The target is the sigma 54 modulation protein / S30EA ribosomal protein from Rubellimicrobium.

Target sequence: MFMQIQINSGDNVTLDASTALHIEEQIRGILARFEDSLTRIEIHLSDDSAARSTDSDIRCAIEARPAGLDPLGVTHLAGDPLEAALGAGRKMARQLDSVLGRRSETKGGDSIRGGGA

Starting minibinder: QNITLTAEERELARRYYREIVEEFFRRLGRDPGEARRRSSHELHKLFKENPALFAEVAREVIARKLAAAQ

The two are predicted to dock like this:
Amino acid sequence: MFMQIQINSGDNVTLDASTALHIEEQIRGILARFEDSLTRIEIHLSDDSAARSTDSDIRCAIEARPAGLDPLGVTHLAGDPLEAALGAGRKMARQLDSVLGRRSETKGGDSIRGGGA
Amino acid sequence: QNITLTAEERELARRYYREIVEEFFRRLGRDPGEARRRSSHELHKLFKENPALFAEVAREVIARKLAAAQ
Repeated sequence: MFMQIQINSGDNVTLDASTALHIEEQIRGILARFEDSLTRIEIHLSDDSAARSTDSDIRCAIEARPAGLDPLGVTHLAGDPLEAALGAGRKMARQLDSVLGRRSETKGGDSIRGGGA
Repeated sequence: QNITLTAEERELARRYYREIVEEFFRRLGRDPGEARRRSSHELHKLFKENPALFAEVAREVIARKLAAAQ
């Protein structure tokens, strides 16, 4: 099963080879349960130093196109590319849970609308 | 030094990832078996300390595998 993951880095963000591979691996793991609903994931990393953030200069945007639905997008800011991508990946997983539903799963202590912690 | 890989190179690096990590440790004079003993996060931290070496090893392993496939 190949969900395609494409990483693009913007101005002032240079991804060394090991970091790019690690991000792809981690995002594939975070979104693995949605692979049947996704064909392509685009990851965009940029350095947003103009925002005057103290510890959160790296912005990661993830775009996903679930089958038959409009594209979804999330963003996350963090101090380095890996953390920015991981945060964005977790946000995308939560949005995909909401949009694609978890209609038949066993109920836990938390409501589906409240999301798991 | 070139510390990046193209998208095509990353696809091949994923295919041969185990060999790349083992060779990385050999280049550092360390036991290649560390590739199996360390978590993905520990490996990433080590690779970040030597990003040019990692990229170099990845390209060399890829080239070797492509040549062997002919």

Every structure and change in binding described here was predicted by computation, not measured.

## Step 1: A13->F

In silico, the A13->F variant's affinity declined sharply relative to the starting design. A13, in the binder's first helix, had packed against target L21. The variant could not be placed confidently on the target, perhaps because a ring did not fit where a methyl group had.

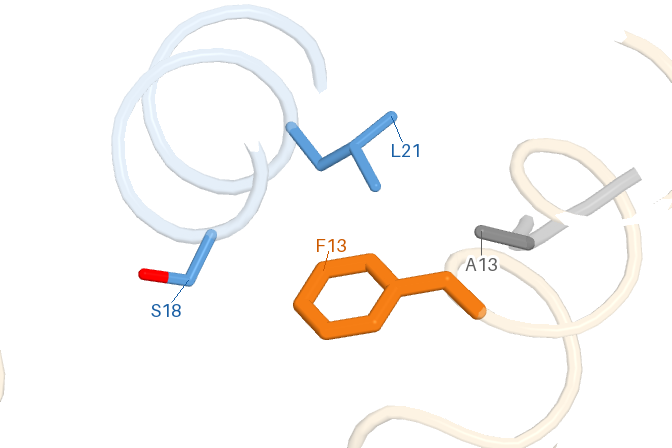
A13->F near target S18 and L21, with the old side chain gray, the new one orange and target residues blue. The close-ups each come from a single predicted structure, whose polar contacts are dashed; some don't hold up in repeat predictions, and the text doesn't count them.

## Step 2: L5->T, H44->T, A55->L

With L5->T, H44->T and A55->L, the predicted grip was far looser. Binder loop residue L5 had rested on target A17, H44 in helix 3 had met target T19 and H22, and A55 in helix 4 had only grazed target A17. No reliable complex emerged, so lost packing could not be told apart from new crowding.

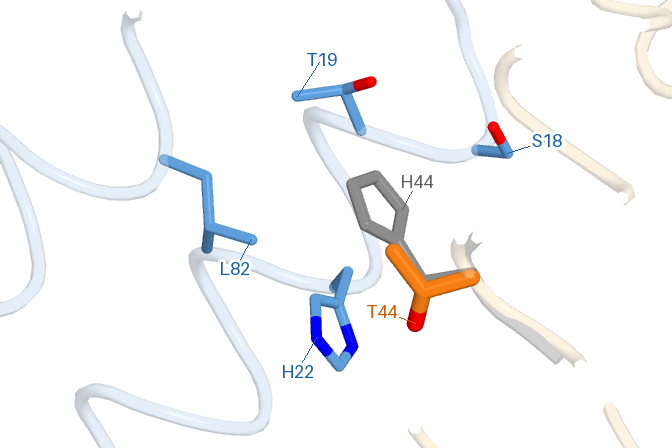
H44->T overlaid on the earlier pose, with target S18, T19, H22 and L82.

## Step 3: A13->T, R14->K, F54->Y

Modelled engagement by the A13->T, R14->K, F54->Y variant waned greatly. In helix 1, A13 had touched target L21 and R14 had formed a salt bridge with target E24. In helix 4, F54 had covered target A17, S18 and L21. The new arrangement was uncertain, and no substitution could be singled out.

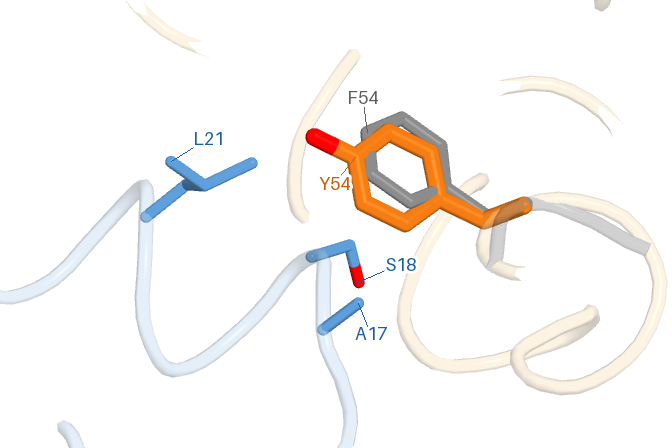
F54->Y overlaid on the earlier pose, with target A17, S18 and L21.

## Step 4: R10->L, H44->L, F54->H

Computed affinity fell steeply after R10->L, H44->L and F54->H. R10 in helix 1 had packed against target L21 and paired with target E24. The variant, which found no dependable placement, gave up that charge and the H44 ring while making position 54 more polar.

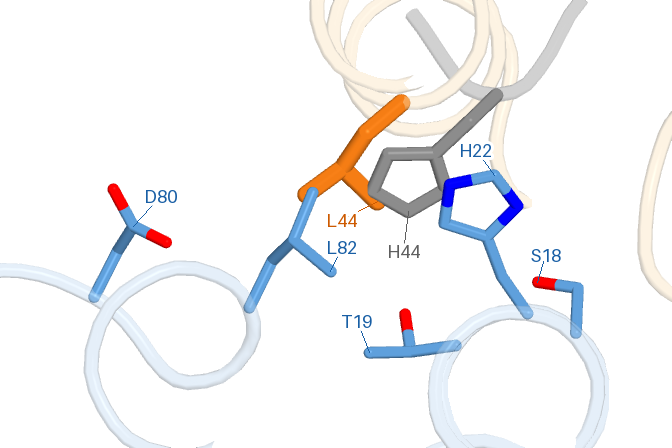
H44->L near target S18, T19, H22, D80 and L82.

## Step 5: F54->Y

F54->Y alone left the predicted grip much looser. Tyrosine added just a hydroxyl to the ring that had lain against target A17, S18 and L21. Its contacts were unresolved, but this largely nonpolar patch may have offered the hydroxyl neither room nor a partner.

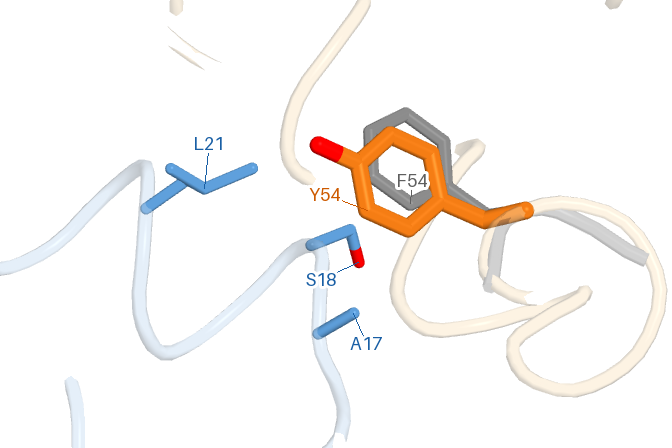
F54->Y superimposed on the earlier pose, beside target A17, S18 and L21.

## Step 6: A13->G

With A13->G, modelled engagement waned severely. Glycine removed the methyl group that had touched target L21, and it generally makes helices less stable. Either effect might explain why this variant had no convincing position on the target.

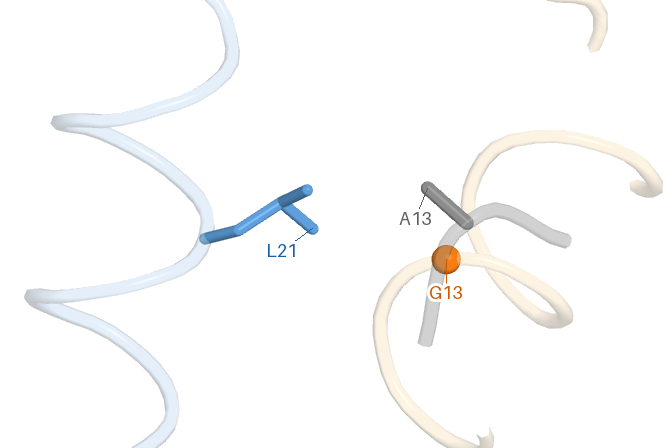
A13->G beside target L21.

## Step 7: F54->M

In silico, the F54->M variant's affinity dropped far below the working design's. No trustworthy complex was obtained. Methionine is hydrophobic but flexible, which suggested that target A17, S18 and L21 favored the flat shape of phenylalanine as well as its nonpolar character.

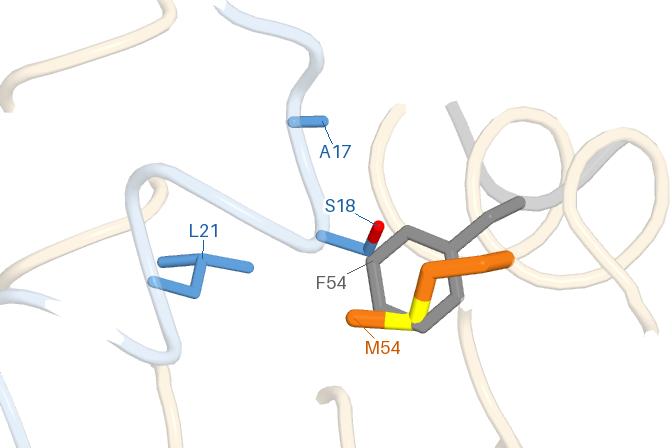
F54->M with target A17, S18 and L21.

## Step 8: R14->K, H41->F, K48->Q

The R14->K, H41->F, K48->Q variant's predicted grip was looser than before. Like arginine, K14 paired with target E24 but sat near the positive charge of target R28. In helix 3, F41 only brushed target H22, as histidine had, while Q48 turned a marginal contact into a hydrogen bond with target T19. These contacts did not explain the decline.

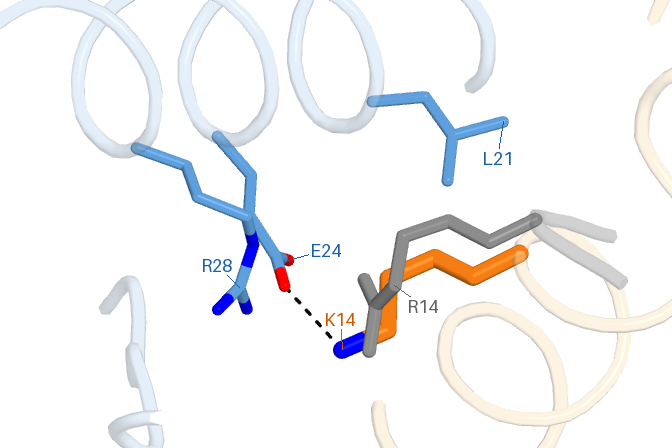
R14->K with target L21, E24 and R28.

## Step 9: H44->N, K48->I, F54->L

Computed engagement fell away sharply with H44->N, K48->I and F54->L. K48 had scarcely reached target S18 and T19, whereas both replaced rings had packed on that target helix. Losing them was a plausible cause, although the variant's placement remained unclear.

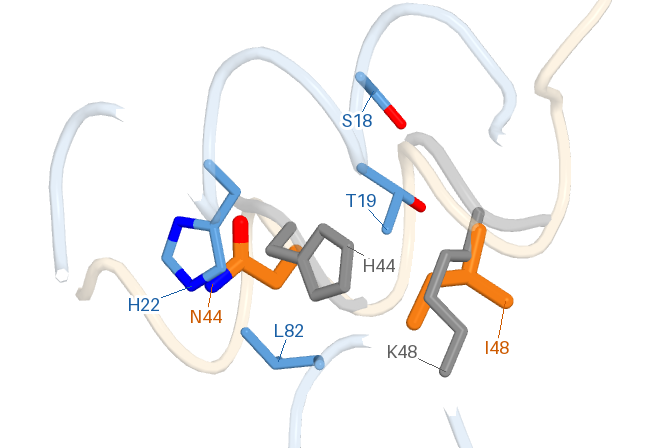
H44->N and K48->I overlaid on the earlier pose, with target S18, T19, H22 and L82.

## Step 10: H44->L, F47->N

Predicted affinity declined greatly after H44->L and F47->N. These neighbors on binder helix 3 had covered target T19 and H22, and target S18, respectively. No clear binding mode remained, possibly because the smaller side chains could not replace the rings' broad surfaces.

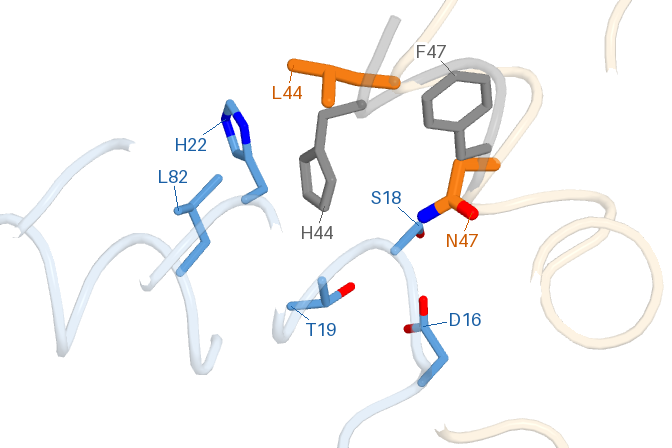
H44->L and F47->N overlaid on the earlier pose, with target D16, S18, T19, H22 and L82.

## Step 11: R10->Y, E11->M, S40->Y

With R10->Y, E11->M and S40->Y, the modelled grip was far looser. R10 had paired with target E24, S40 in helix 3 had hydrogen-bonded to target H22, and E11 had made no lasting contact. The tyrosines may have crowded the interface, but the structure was too uncertain to tell.

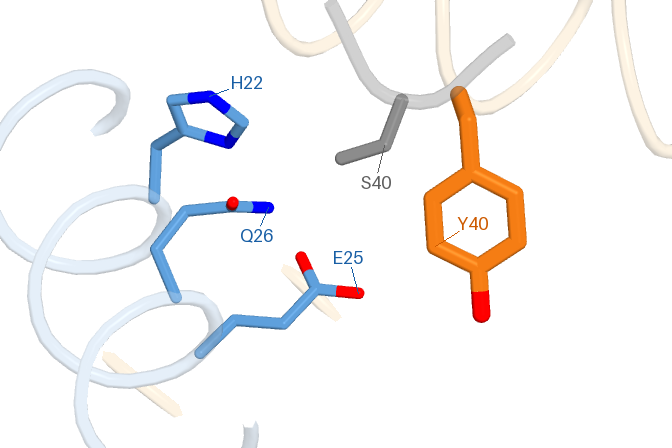
S40->Y overlaid on the earlier pose, with target H22, E25 and Q26.

## Step 12: R10->L

Predicted engagement intensified with R10->L alone, and this variant replaced the start as the working design. Leucine gave up the salt bridge to target E24 but extended its packing from target L21 to A17 and A20. Elsewhere, binder K48 gained a salt bridge with target D16. Covering the nonpolar patch was apparently worth more than the lost charge pair, a benefit hidden by the accompanying substitutions in step 4.

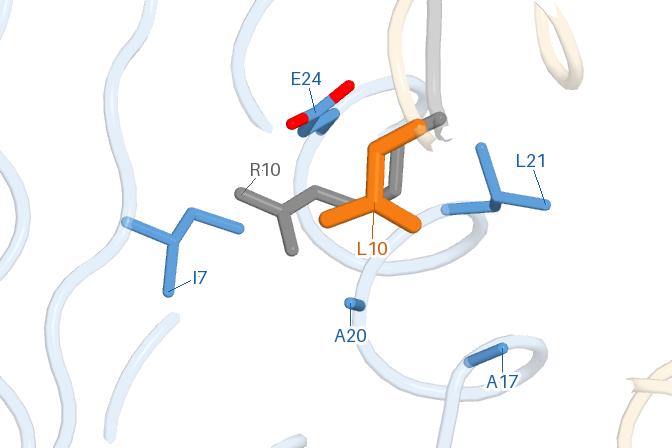
R10->L with target I7, A17, A20, L21 and E24.

## Step 13: A13->G

In silico, A13->G sharply lowered affinity relative to the new working design. A13 had still packed against target L21, and its replacement again left the complex unsettled. Binder L10 evidently did not compensate.

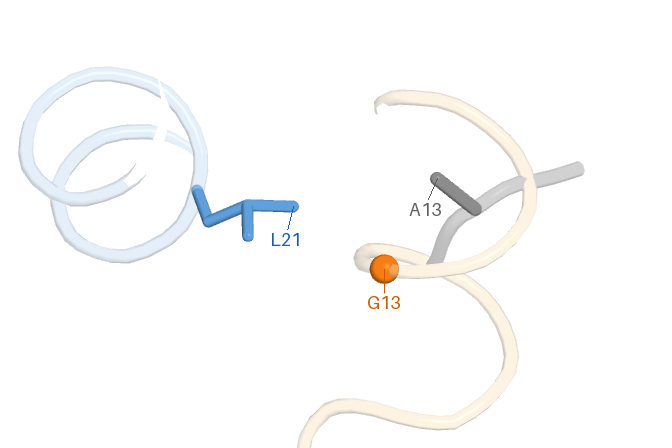
A13->G next to target L21.

## Step 14: L10->F, Y17->F, F54->R

The L10->F, Y17->F, F54->R variant's computed grip was much looser. All three original residues, including Y17 in helix 1, had converged on target L21. A charge beside that leucine could have been costly, but without a credible structure, the added bulk at position 10 and the missing hydroxyl at 17 also remained suspects.

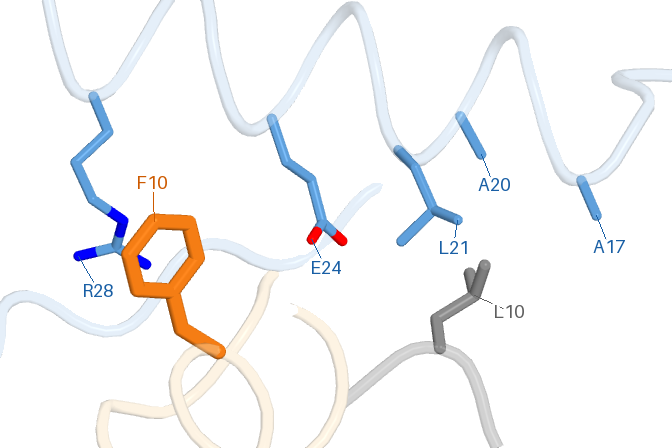
L10->F overlaid on the earlier pose, with target A17, A20, L21, E24 and R28.

## Step 15: A13->G, S40->P

With A13->G and S40->P, modelled engagement intensified, and both were carried forward. S40 had by then only skimmed target H22, E25 and Q26, whereas P40 packed against target Q26 and made a backbone hydrogen bond to target H22. G13 kept little contact with target L21.

Contacts also shifted elsewhere. Binder L5 reached target L21, R14 hydrogen-bonded to the backbone of target I5, and Y17 to target H22. Binder I3, L10 and P51 lost their packing on target T14, A20 and D16, respectively. Since A13->G alone had twice fared badly, proline may have reseated the binder so that glycine was tolerated, though S40->P was never tried alone.

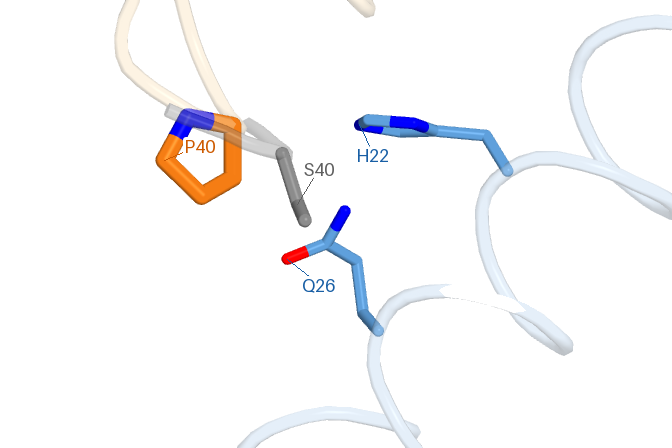
S40->P with target H22 and Q26, the old binder overlaid on the new pose.

## Step 16: R15->G, F54->Y

Predicted affinity fell far below the working design's with R15->G and F54->Y. R15 had held no steady contact, while F54 had still covered target A17, S18 and L21. The variant could not be positioned reliably, echoing step 5, although another glycine might also have weakened helix 1.

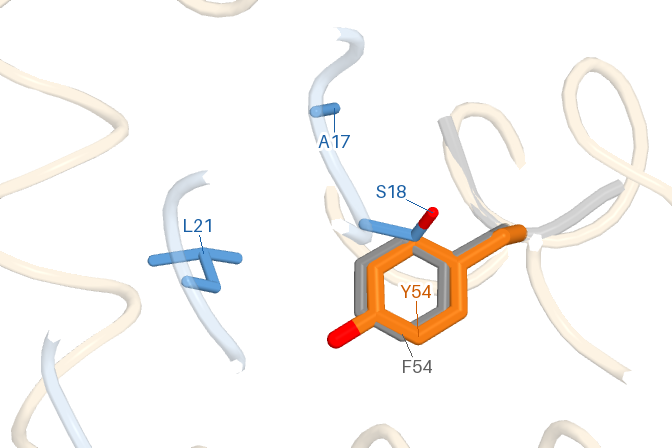
F54->Y near target A17, S18 and L21.

## Step 17: I3->T, R14->Q, K48->Q

The I3->T, R14->Q, K48->Q variant's predicted grip was tighter, and all three substitutions were kept. In the binder's opening loop, T3 lost the packing on target D16 but preserved the backbone hydrogen bond with target A17. Q14 gave up the salt bridge to target E24 while keeping the packing on target I5 and E24 and the bond to the I5 backbone. It also reached target F2 and hydrogen-bonded to target R28, which a positive side chain would tend to repel.

K48 no longer had a stable partner, whereas Q48 hydrogen-bonded to target D16, S18 and T19. Binder L10 regained target A20, and F54 lost target L21. The glutamines offered a plausible explanation, but neither was tested alone, and K48->Q had also been part of the setback in step 8.

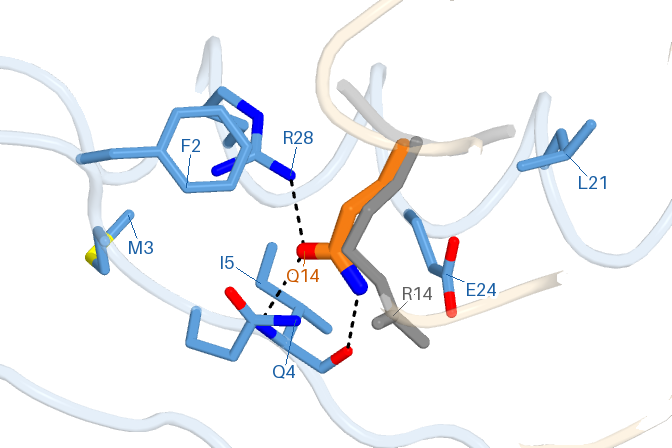
R14->Q with target F2, M3, Q4, I5, L21, E24 and R28.

## What the predictions favored

The best design came from step 17 and was predicted to bind far better than the start, with a confidently modelled interface. It carried I3->T, R10->L, A13->G, R14->Q, S40->P and K48->Q.

Final sequence: QNTTLTAEELELGQRYYREIVEEFFRRLGRDPGEARRRSPHELHKLFQENPALFAEVAREVIARKLAAAQ

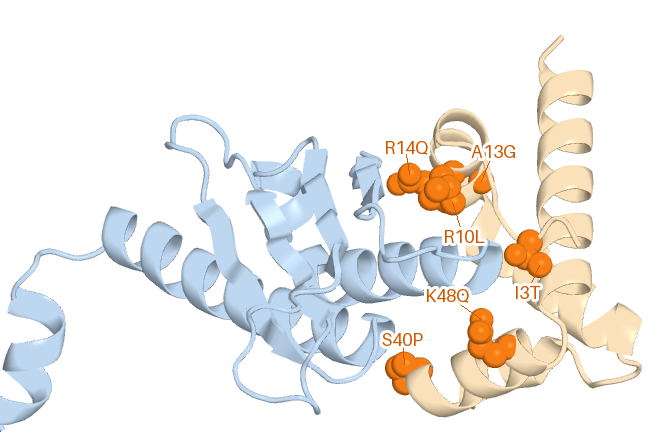
The final complex, with the target pale blue, the binder pale orange and side chains that differ from the start as orange spheres.

The predictions favored nonpolar cover for target A17, A20 and L21, supplied by binder L5 and L10, with F54 over target A17 and S18. Leucine at position 10 was the only gain isolated to one substitution. Around target H22, the favored design retained the rings of Y17, H44 and F47, together with L43, and added proline at position 40, paired with glycine at 13.

Polar contacts were best served by neutral hydrogen-bonding groups: glutamine at 14 toward target I5 and R28, glutamine at 48 toward target D16, S18 and T19, and the backbone at position 3 against target A17.

The predictions disfavored phenylalanine at binder position 13, and glycine there without P40. Every variant that replaced F54 or H44 was predicted to bind far worse, although only F54 was tested alone, and there even tyrosine and methionine were poor substitutes.